# Substitutions in an antibody Fv against a DUF1840 domain-containing protein

Target, a DUF1840 domain-containing protein: MITFKSKAAQDLDVLKDFAVYVLGLVGKQLGERGVITSDELDGAIAKLEDAVSQAKQARAEHAGHFHEDEPDHAHHEVPPSLAQRVAPFLTMLREAKAQNADIHWGF

Starting Fv, numbered sequentially along each chain: VH: EVQLVQSGAEVKKPGSSVKVSCKASGYTFRNSVTSWVRQAPGQGLEWMGEILPDLEETYYAQKFQGRVTITADESTSTAYMELSSLRSEDTAVYYCARLKLVDDYFDYWGQGTLVTVSS VL: NFMLTQPHSVSESPGKTVTISCTRSSGSDGSNAVQWYQQRPGSAPTTVIYRNTNRPSGVPDRFSGSIDSSSNSASLTISGLKTEDEADYYCQSYDFSLKTTVFGGGTKLTVL

The predicted pose of the binder on its target:
């Protein structure tokens, strides 16, 4: 379990594998302890938003052959989109940016 | 250029306290970890504790719990280490050091402050 | 909760290779990264290896680090020994559960 902390936001607890993944998207390594500084937040937000946009486009292209008119689609658990998975972290980045605060982990 | 500049040497009597300062420059102090490490004459490095000012997080080695207080003044970019109930065994050079994130090693050290405890 | 144990001293001749060990005491799966510091007399320590095997900029490649998970140990290897390598060497790790830093007892390297 990895906890992202900022004075501008509530703590965000995530699984280690997800922390490695989302930090990789924004060009950061997990390490044992780390930081996304306030100066880096715009770049991190942009990289994360771009990854979400690309994933959304790819998903829409594959989803074009599914029809929502049949009830049996309700029986299948649809995997969360990248947008859904990263939403709490993206919110944290935006909250930190709004207050010119940093995000830390491993503390 | 990163610098950590410590206060000067001190001579103290047993039972008193000492407060060593560490002024940081060349980097953003509030979001960096400052650690305190001491070294008795002829002995090894001994980690005492650290502070991350931005989160108001402090951590202490068990050996020093209850005797050491580490604080920071963000307005002056200065960390402080206060050690109370001094004994002759506390005679040492006291270093402050910055933790390099994400690589997780101490990349810059202060010059050291000799604290001598004698009667 | 763990301790790092180093040999008290090692010695070797110029041009030769020396290895300094760092053994974690107990309860470890070997996942904690190990750093290595060099300290010359009268000076603050400097980093020669971080996160088991990486060299900071400016550290010669004759300094190398390794780990051995089966023995829960790390090693600093210095090849092509020079007289300026004569120093004290400390291993260091971070205890995640206690959120504390642990140093080994140090090894005095003599270059004869």
């Amino acid at each position: 379990m990895i906890t992202f902390k900022s004075k501008a936001a509530q703590d965000l607890d995530v699984l280690k594998d997800f922390a490695v993944y989302v930090l990789g998207l924004v060009g950061k390594q997990l390490g044992e302890r780390g930081v996304i500084t306030s100066d880096e937040l715009d770049g991190a937000i942009a990289k994360l938003e771009d990854a979400v946009s690309q994933a959304k486009q790819a998903r829409a292209e594959h989803a074009g052959h599914f029809h929502e008119d049949e009830p049996d689609h309700a029986h299948h658990e649809v995997p969360p989109s990248l947008a859904q998975r990263v939403a709490p972290f993206l919110t944290m980045l935006r909250e930190a940016k709004a207050q010119n605060a940093d995000i830390h982990w491993g503390f | 250029e990163v610098q950590l500049v410590q206060s000067g040497a001190e001579v103290k009597k047993p039972g008193s306290s000492v407060k060593v300062s560490c002024k940081a420059s060349g980097y953003t102090f509030r979001n960096s970890v400052t650690s305190w490490v001491r070294q008795a004459p002829g002995q090894g490095l001994e980690w005492m504790g650290e502070i991350l000012p931005d989160l108001e997080e402090t951590y202490y080695a068990q050996k020093f719990q209850g005797r050491v207080t580490i604080t920071a003044d963000e307005s002056t970019s200065t960390a402080y280490m206060e050690l109370s109930s001094l004994r002759s065994e506390d005679t040492a050079v006291y270093y402050c050091a910055r933790l390099k994130l994400v690589d997780d090693y101490f990349d810059y050290w202060g010059q050291g402050t000799l604290v001598t405890v004698s009667s | 909760n763990f301790m790092l144990t180093q040999p008290h001293s090692v010695s070797e001749s110029p041009g030769k290779t020396v290895t300094i060990s760092c053994t974690r005491s107990s309860g470890s799966d070997g996942s904690n990264a190990v750093q290595w510091y060099q300290q010359r007399p009268g000076s603050a320590p400097t980093t020669v290896i971080y996160r088991n095997t990486n060299r900071p900029s400016g550290v010669p490649d004759r300094f190398s680090g390794s780990i051995d998970s089966s023995s829960n140990s790390a090693s600093l290897t210095i090849s092509g020994l020079k007289t300026e390598d004569e120093a004290d060497y400390y291993c260091q790790s971070y205890d995640f559960s206690l959120k504390t830093t642990v140093f080994g007892g140090g090894t005095k390297l003599t270059v004869l």

All structures and binding outcomes described here are computed predictions, not experimental measurements.

## VH Asp104→Asn

VH Asp104→Asn, in CDR-H3, leaves predicted affinity about the same. The aspartate forms a salt bridge with target Arg33 but lies near the like charge of target Glu32, whereas asparagine hydrogen-bonds to both. Losing an attraction and a repulsion together may even out. The starting Fv remains the parent sequence.

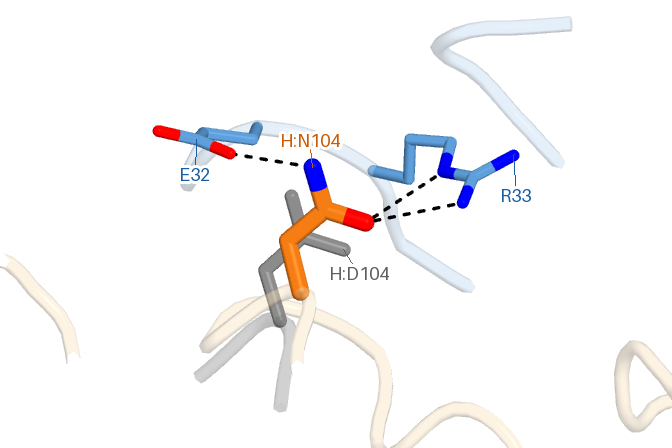
VH Asp104→Asn, with the old side chain in gray, the new one in orange and target Glu32 and Arg33 in blue. In every panel, a dashed line is a polar contact in that particular model; the text follows the consensus of the predictions, so the two can differ.

## VL Phe96→Tyr

The design carrying VL Phe96→Tyr in CDR-L3 ranks about level with the parent sequence and is not kept. Phenylalanine rests against target Glu32, while tyrosine only grazes it, suggesting that this aromatic contact contributes little.

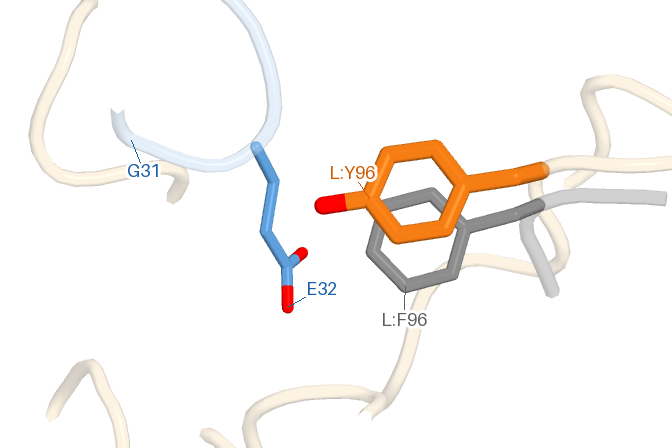
VL Phe96→Tyr beside target Gly31 and Glu32.

## VL Phe96→Glu

With VL Phe96→Glu, predicted affinity rises. Glutamate still lies against target Glu32 and brings a like charge close to it, so the local contacts do not explain the gain. New contacts elsewhere may contribute: VL Tyr94 meets target Glu32, and VH Asn31 makes a backbone hydrogen bond to target His104. This design becomes the parent sequence.

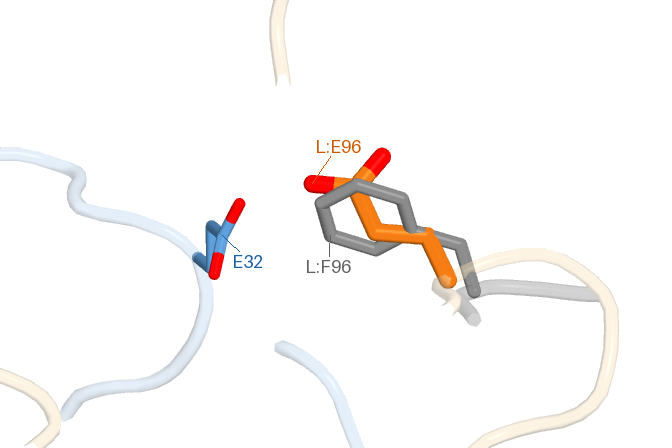
VL Phe96→Glu beside target Glu32.

## VL Lys99→Ile

VL Lys99→Ile, in CDR-L3, is disfavored by the calculation. Both side chains touch target Phe107, but hydrogen bonds shift elsewhere. Those from VH Asn31 to target His104 and VL Arg51 to target Gln29 disappear, while VH Asp54 bonds to target His104 and VL Tyr94 to the backbone of target Gly106. Lysine, which is retained, may better suit the polar backbone at the end of the target chain.

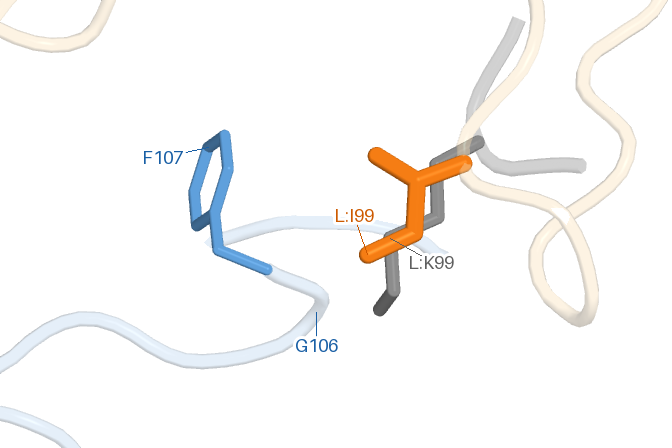
VL Lys99→Ile with target Gly106 and Phe107.

## VH Asp104→Asn in the VL Glu96 background

In this background, VH Asp104→Asn has no appreciable effect on predicted affinity. The salt bridge to target Arg33 and the like-charge pairing with target Glu32 both go, while hydrogen bonding to both residues persists. A neutral amide appears to be an adequate replacement, but aspartate stays.

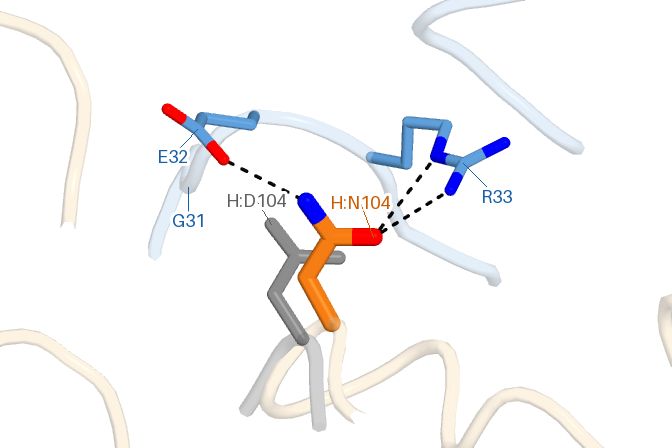
VH Asp104→Asn with target Gly31, Glu32 and Arg33.

## VH Glu57→Lys

The CDR-H2 charge reversal VH Glu57→Lys is expected to enhance affinity. It replaces a salt bridge to target Lys5 with two neighboring positive charges, which does not account for the result. The benefit may be indirect, since VL Lys99 exchanges its packing against target Phe107 for a hydrogen bond to the backbone of target Gly106. The substitution is carried forward.

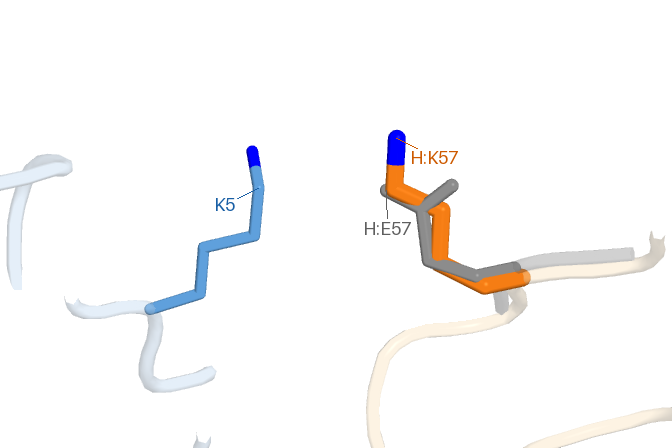
VH Glu57→Lys beside target Lys5.

## VH Asp104→Met

Predicted affinity falls with VH Asp104→Met. Methionine lies against target Glu32 and Arg33 without the aspartate's salt bridge, and VL Ala33 loses its backbone hydrogen bond to target Glu32. Because uncharged asparagine is tolerated, the cost probably reflects lost polarity more than lost charge. The parent sequence is unchanged.

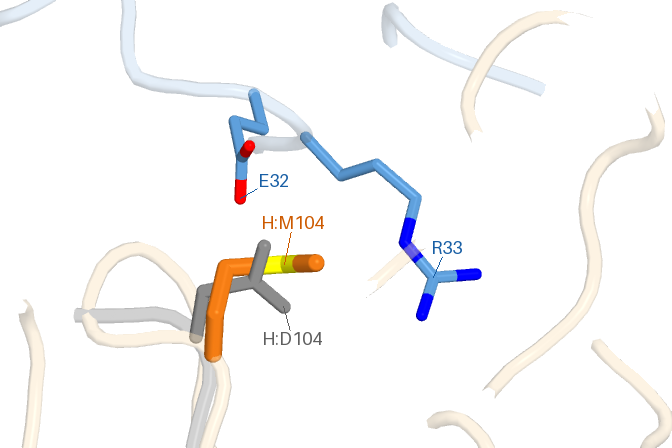
VH Asp104→Met with target Glu32 and Arg33.

## VH Asp104→Asn in the VH Lys57 background

The calculation is again indifferent to VH Asp104→Asn, and aspartate is retained. Hydrogen bonds to target Glu32 and Arg33 replace the charged interactions, supporting the inference that either polar side chain serves here.

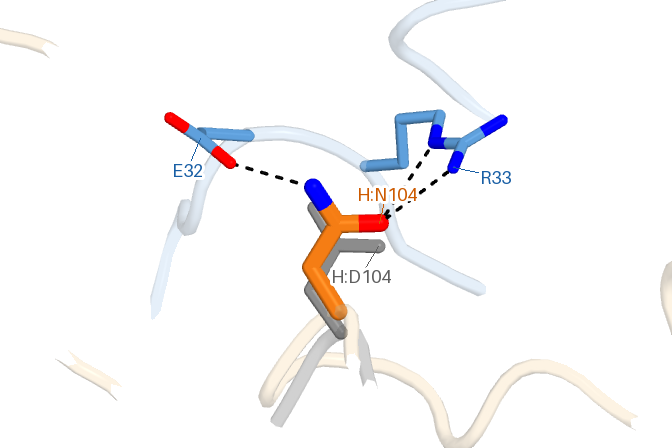
VH Asp104→Asn beside target Glu32 and Arg33.

## VH Val102→Asn

The design with VH Val102→Asn in CDR-H3 ranks higher and becomes the parent sequence. Valine simply packs against target Gly34. Asparagine keeps that contact, adds one with target Gln29 and hydrogen-bonds to the backbone of target Gln29 and Val35, while its own main chain pairs with that of target Arg33.

Nearby, VH Asp104 gives up its salt bridge to target Arg33, settles against target Gly31 and Glu32, and bonds to the latter's backbone. The gain plausibly comes from an amide satisfying target backbone groups that a hydrocarbon side chain cannot.

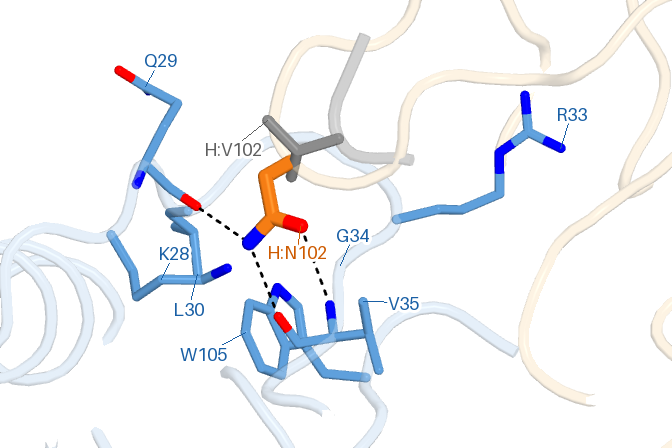
VH Val102→Asn among target Lys28, Gln29, Leu30, Arg33, Gly34, Val35 and Trp105.

## VH Asn31→Ser

Predicted affinity holds steady with VH Asn31→Ser in CDR-H1. Serine preserves the hydrogen bond to target Asp102 and loses the packing against it, perhaps offset by a backbone hydrogen bond to target His104. The substitution is not adopted.

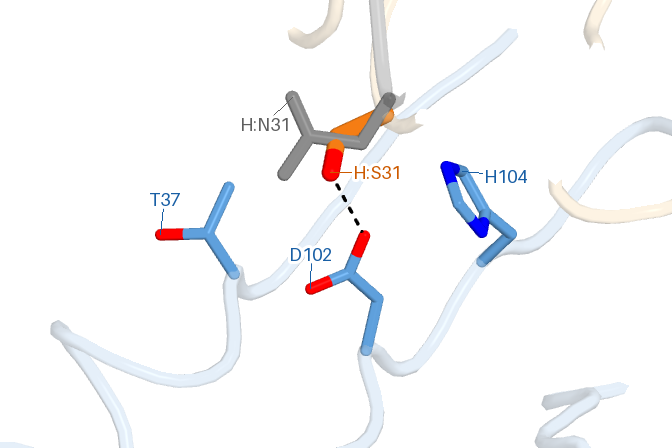
VH Asn31→Ser with target Thr37, Asp102 and His104.

## VL Arg51→Thr

VL Arg51→Thr, in CDR-L2, is neither favored nor disfavored by the calculation. Arginine leans on target Gln29, whereas the shorter threonine makes no lasting contact with the target. That interaction seems dispensable, although arginine stays in the parent sequence.

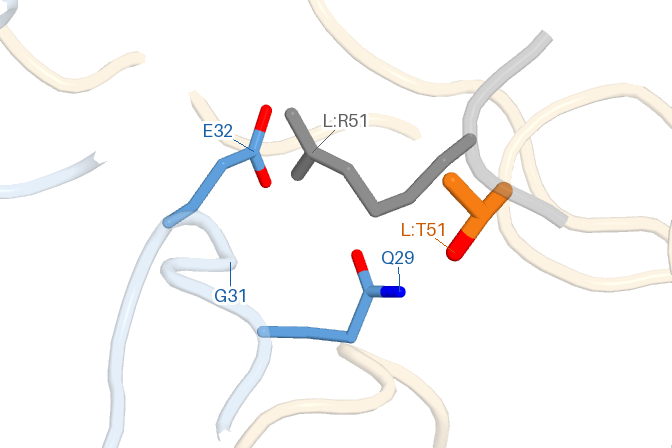
VL Arg51→Thr with target Gln29, Gly31 and Glu32.

## VH Leu52→Ile and VL Ala33→His

When VH Leu52→Ile in CDR-H2 is combined with VL Ala33→His in CDR-L1, predicted affinity is higher. Leucine touches target His104 and Phe107, and isoleucine only the latter. Histidine keeps alanine's backbone hydrogen bond to target Glu32 and adds packing against that residue.

VH Lys57 also comes to rest on target Phe107. Meanwhile, VH Asn31 loses its packing against target Asp102, VH Asp54 its salt bridge to target Lys7, and VH Asp104 a hydrogen bond to the backbone of target Arg33. The added packing may outweigh these losses, but neither substitution can be credited alone. Both are carried forward.

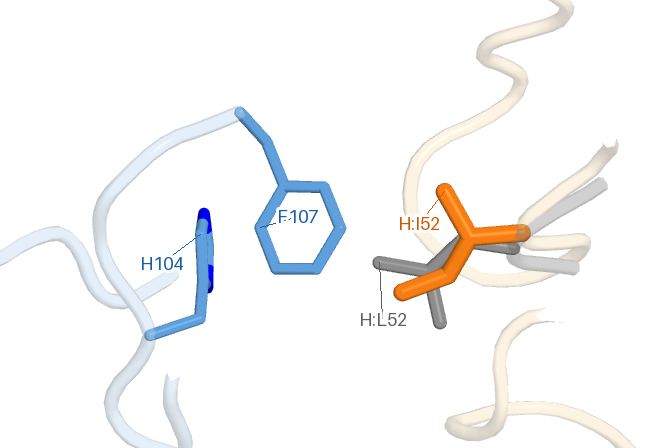
VH Leu52→Ile with target His104 and Phe107.

## VH Ile52→Val

VH Ile52→Val ranks about the same as the parent sequence, which keeps isoleucine. Both β-branched side chains contact target Phe107, so isoleucine's extra carbon appears to matter little.

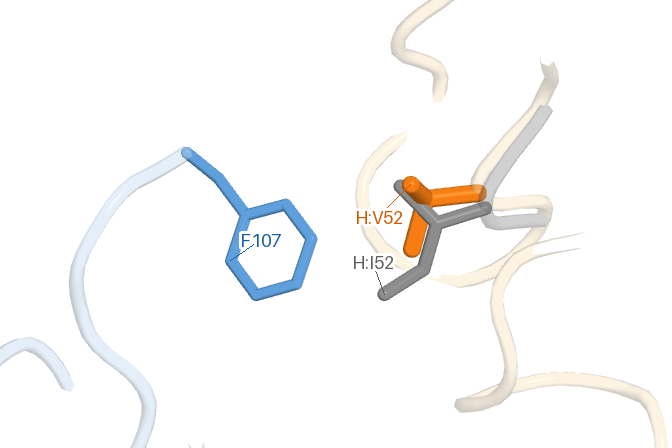
VH Ile52→Val beside target Phe107.

## VH Asn31→Asp

Little change in affinity is expected from VH Asn31→Asp. The hydrogen bond to target Asp102 gives way to a close approach of like charges. Taken with the serine design, this suggests a tolerant position. Asparagine is retained.

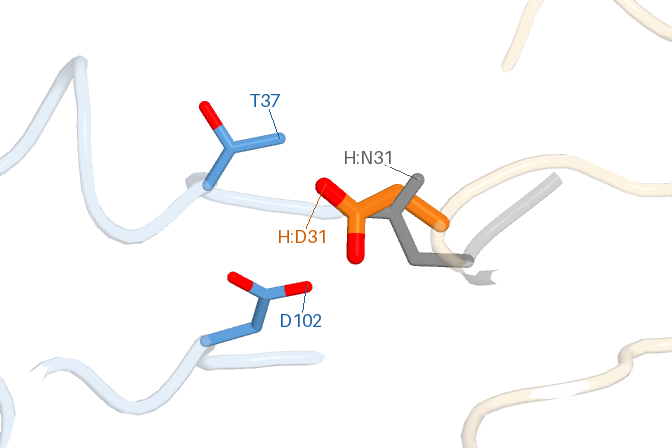
VH Asn31→Asp with target Thr37 and Asp102.

## VH Asn102→Trp

With VH Asn102→Trp, predicted affinity falls sharply. The indole spreads across target Leu23, Lys28, Gln29, Val35, Ile36 and Trp105, but the hydrogen bonds to the backbone of target Gln29, Arg33 and Val35 vanish. VL Arg51 shifts from target Gln29 to the backbone of target Leu30, and VH Asn31 loses its bond to target Asp102. Broad packing apparently cannot replace asparagine's polar fit, and the substitution is dropped.

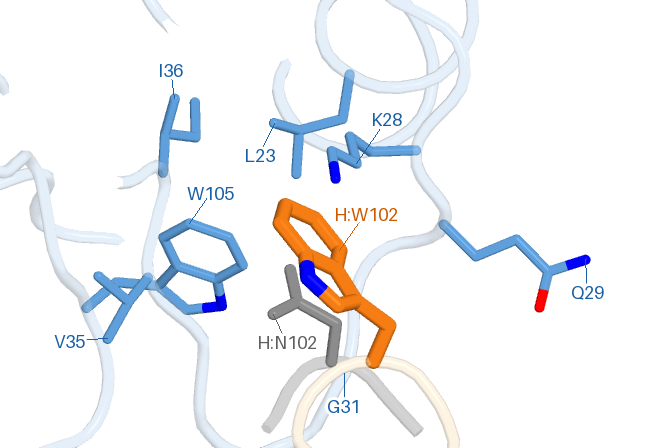
VH Asn102→Trp among target Leu23, Lys28, Gln29, Gly31, Val35, Ile36 and Trp105.

## Final sequence and predicted preferences

The best design overall combines VH Leu52→Ile, Glu57→Lys and Val102→Asn with VL Ala33→His and Phe96→Glu. It ranks far higher than the starting Fv, and its interface is predicted with confidence.

Final Fv: VH: EVQLVQSGAEVKKPGSSVKVSCKASGYTFRNSVTSWVRQAPGQGLEWMGEIIPDLEKTYYAQKFQGRVTITADESTSTAYMELSSLRSEDTAVYYCARLKLNDDYFDYWGQGTLVTVSS VL: NFMLTQPHSVSESPGKTVTISCTRSSGSDGSNHVQWYQQRPGSAPTTVIYRNTNRPSGVPDRFSGSIDSSSNSASLTISGLKTEDEADYYCQSYDESLKTTVFGGGTKLTVL

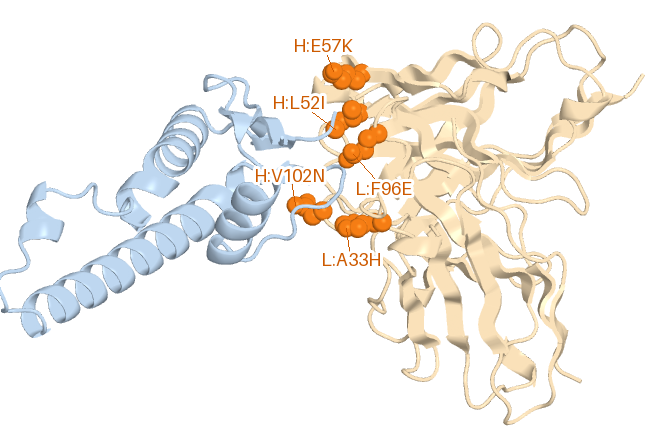
The final complex, with the target in pale blue, the Fv in pale orange and side chains that differ from the start as orange spheres.

The predictions favor a binder that engages both the target's Gln29–Val35 segment and its terminal Phe107. Along the segment, they prefer compact polar side chains that can hydrogen-bond to backbone: asparagine at VH 102, and aspartate or asparagine at VH 104. Target Arg33 is held by a salt bridge from VH Glu50 and by packing from VH Leu99, VH Leu101 and VL Tyr94, although these positions are not varied.

Target Phe107 is surrounded by VH Val33, Ile52, Leu55, Lys57 and Leu101, a largely aliphatic set in which valine serves about equally at VH 52. Histidine at VL 33, against target Glu32, is favored jointly with VH Ile52. Lysine at VH 57 and glutamate at VL 96 are also preferred, though simple charge pairing would suggest neither. VH 31 and VL 51 tolerate the polar replacements tried.

The calculation disfavors exchanging polar side chains for hydrophobic ones at the interface, as with methionine at VH 104, isoleucine at VL 99 and, above all, bulky tryptophan at VH 102.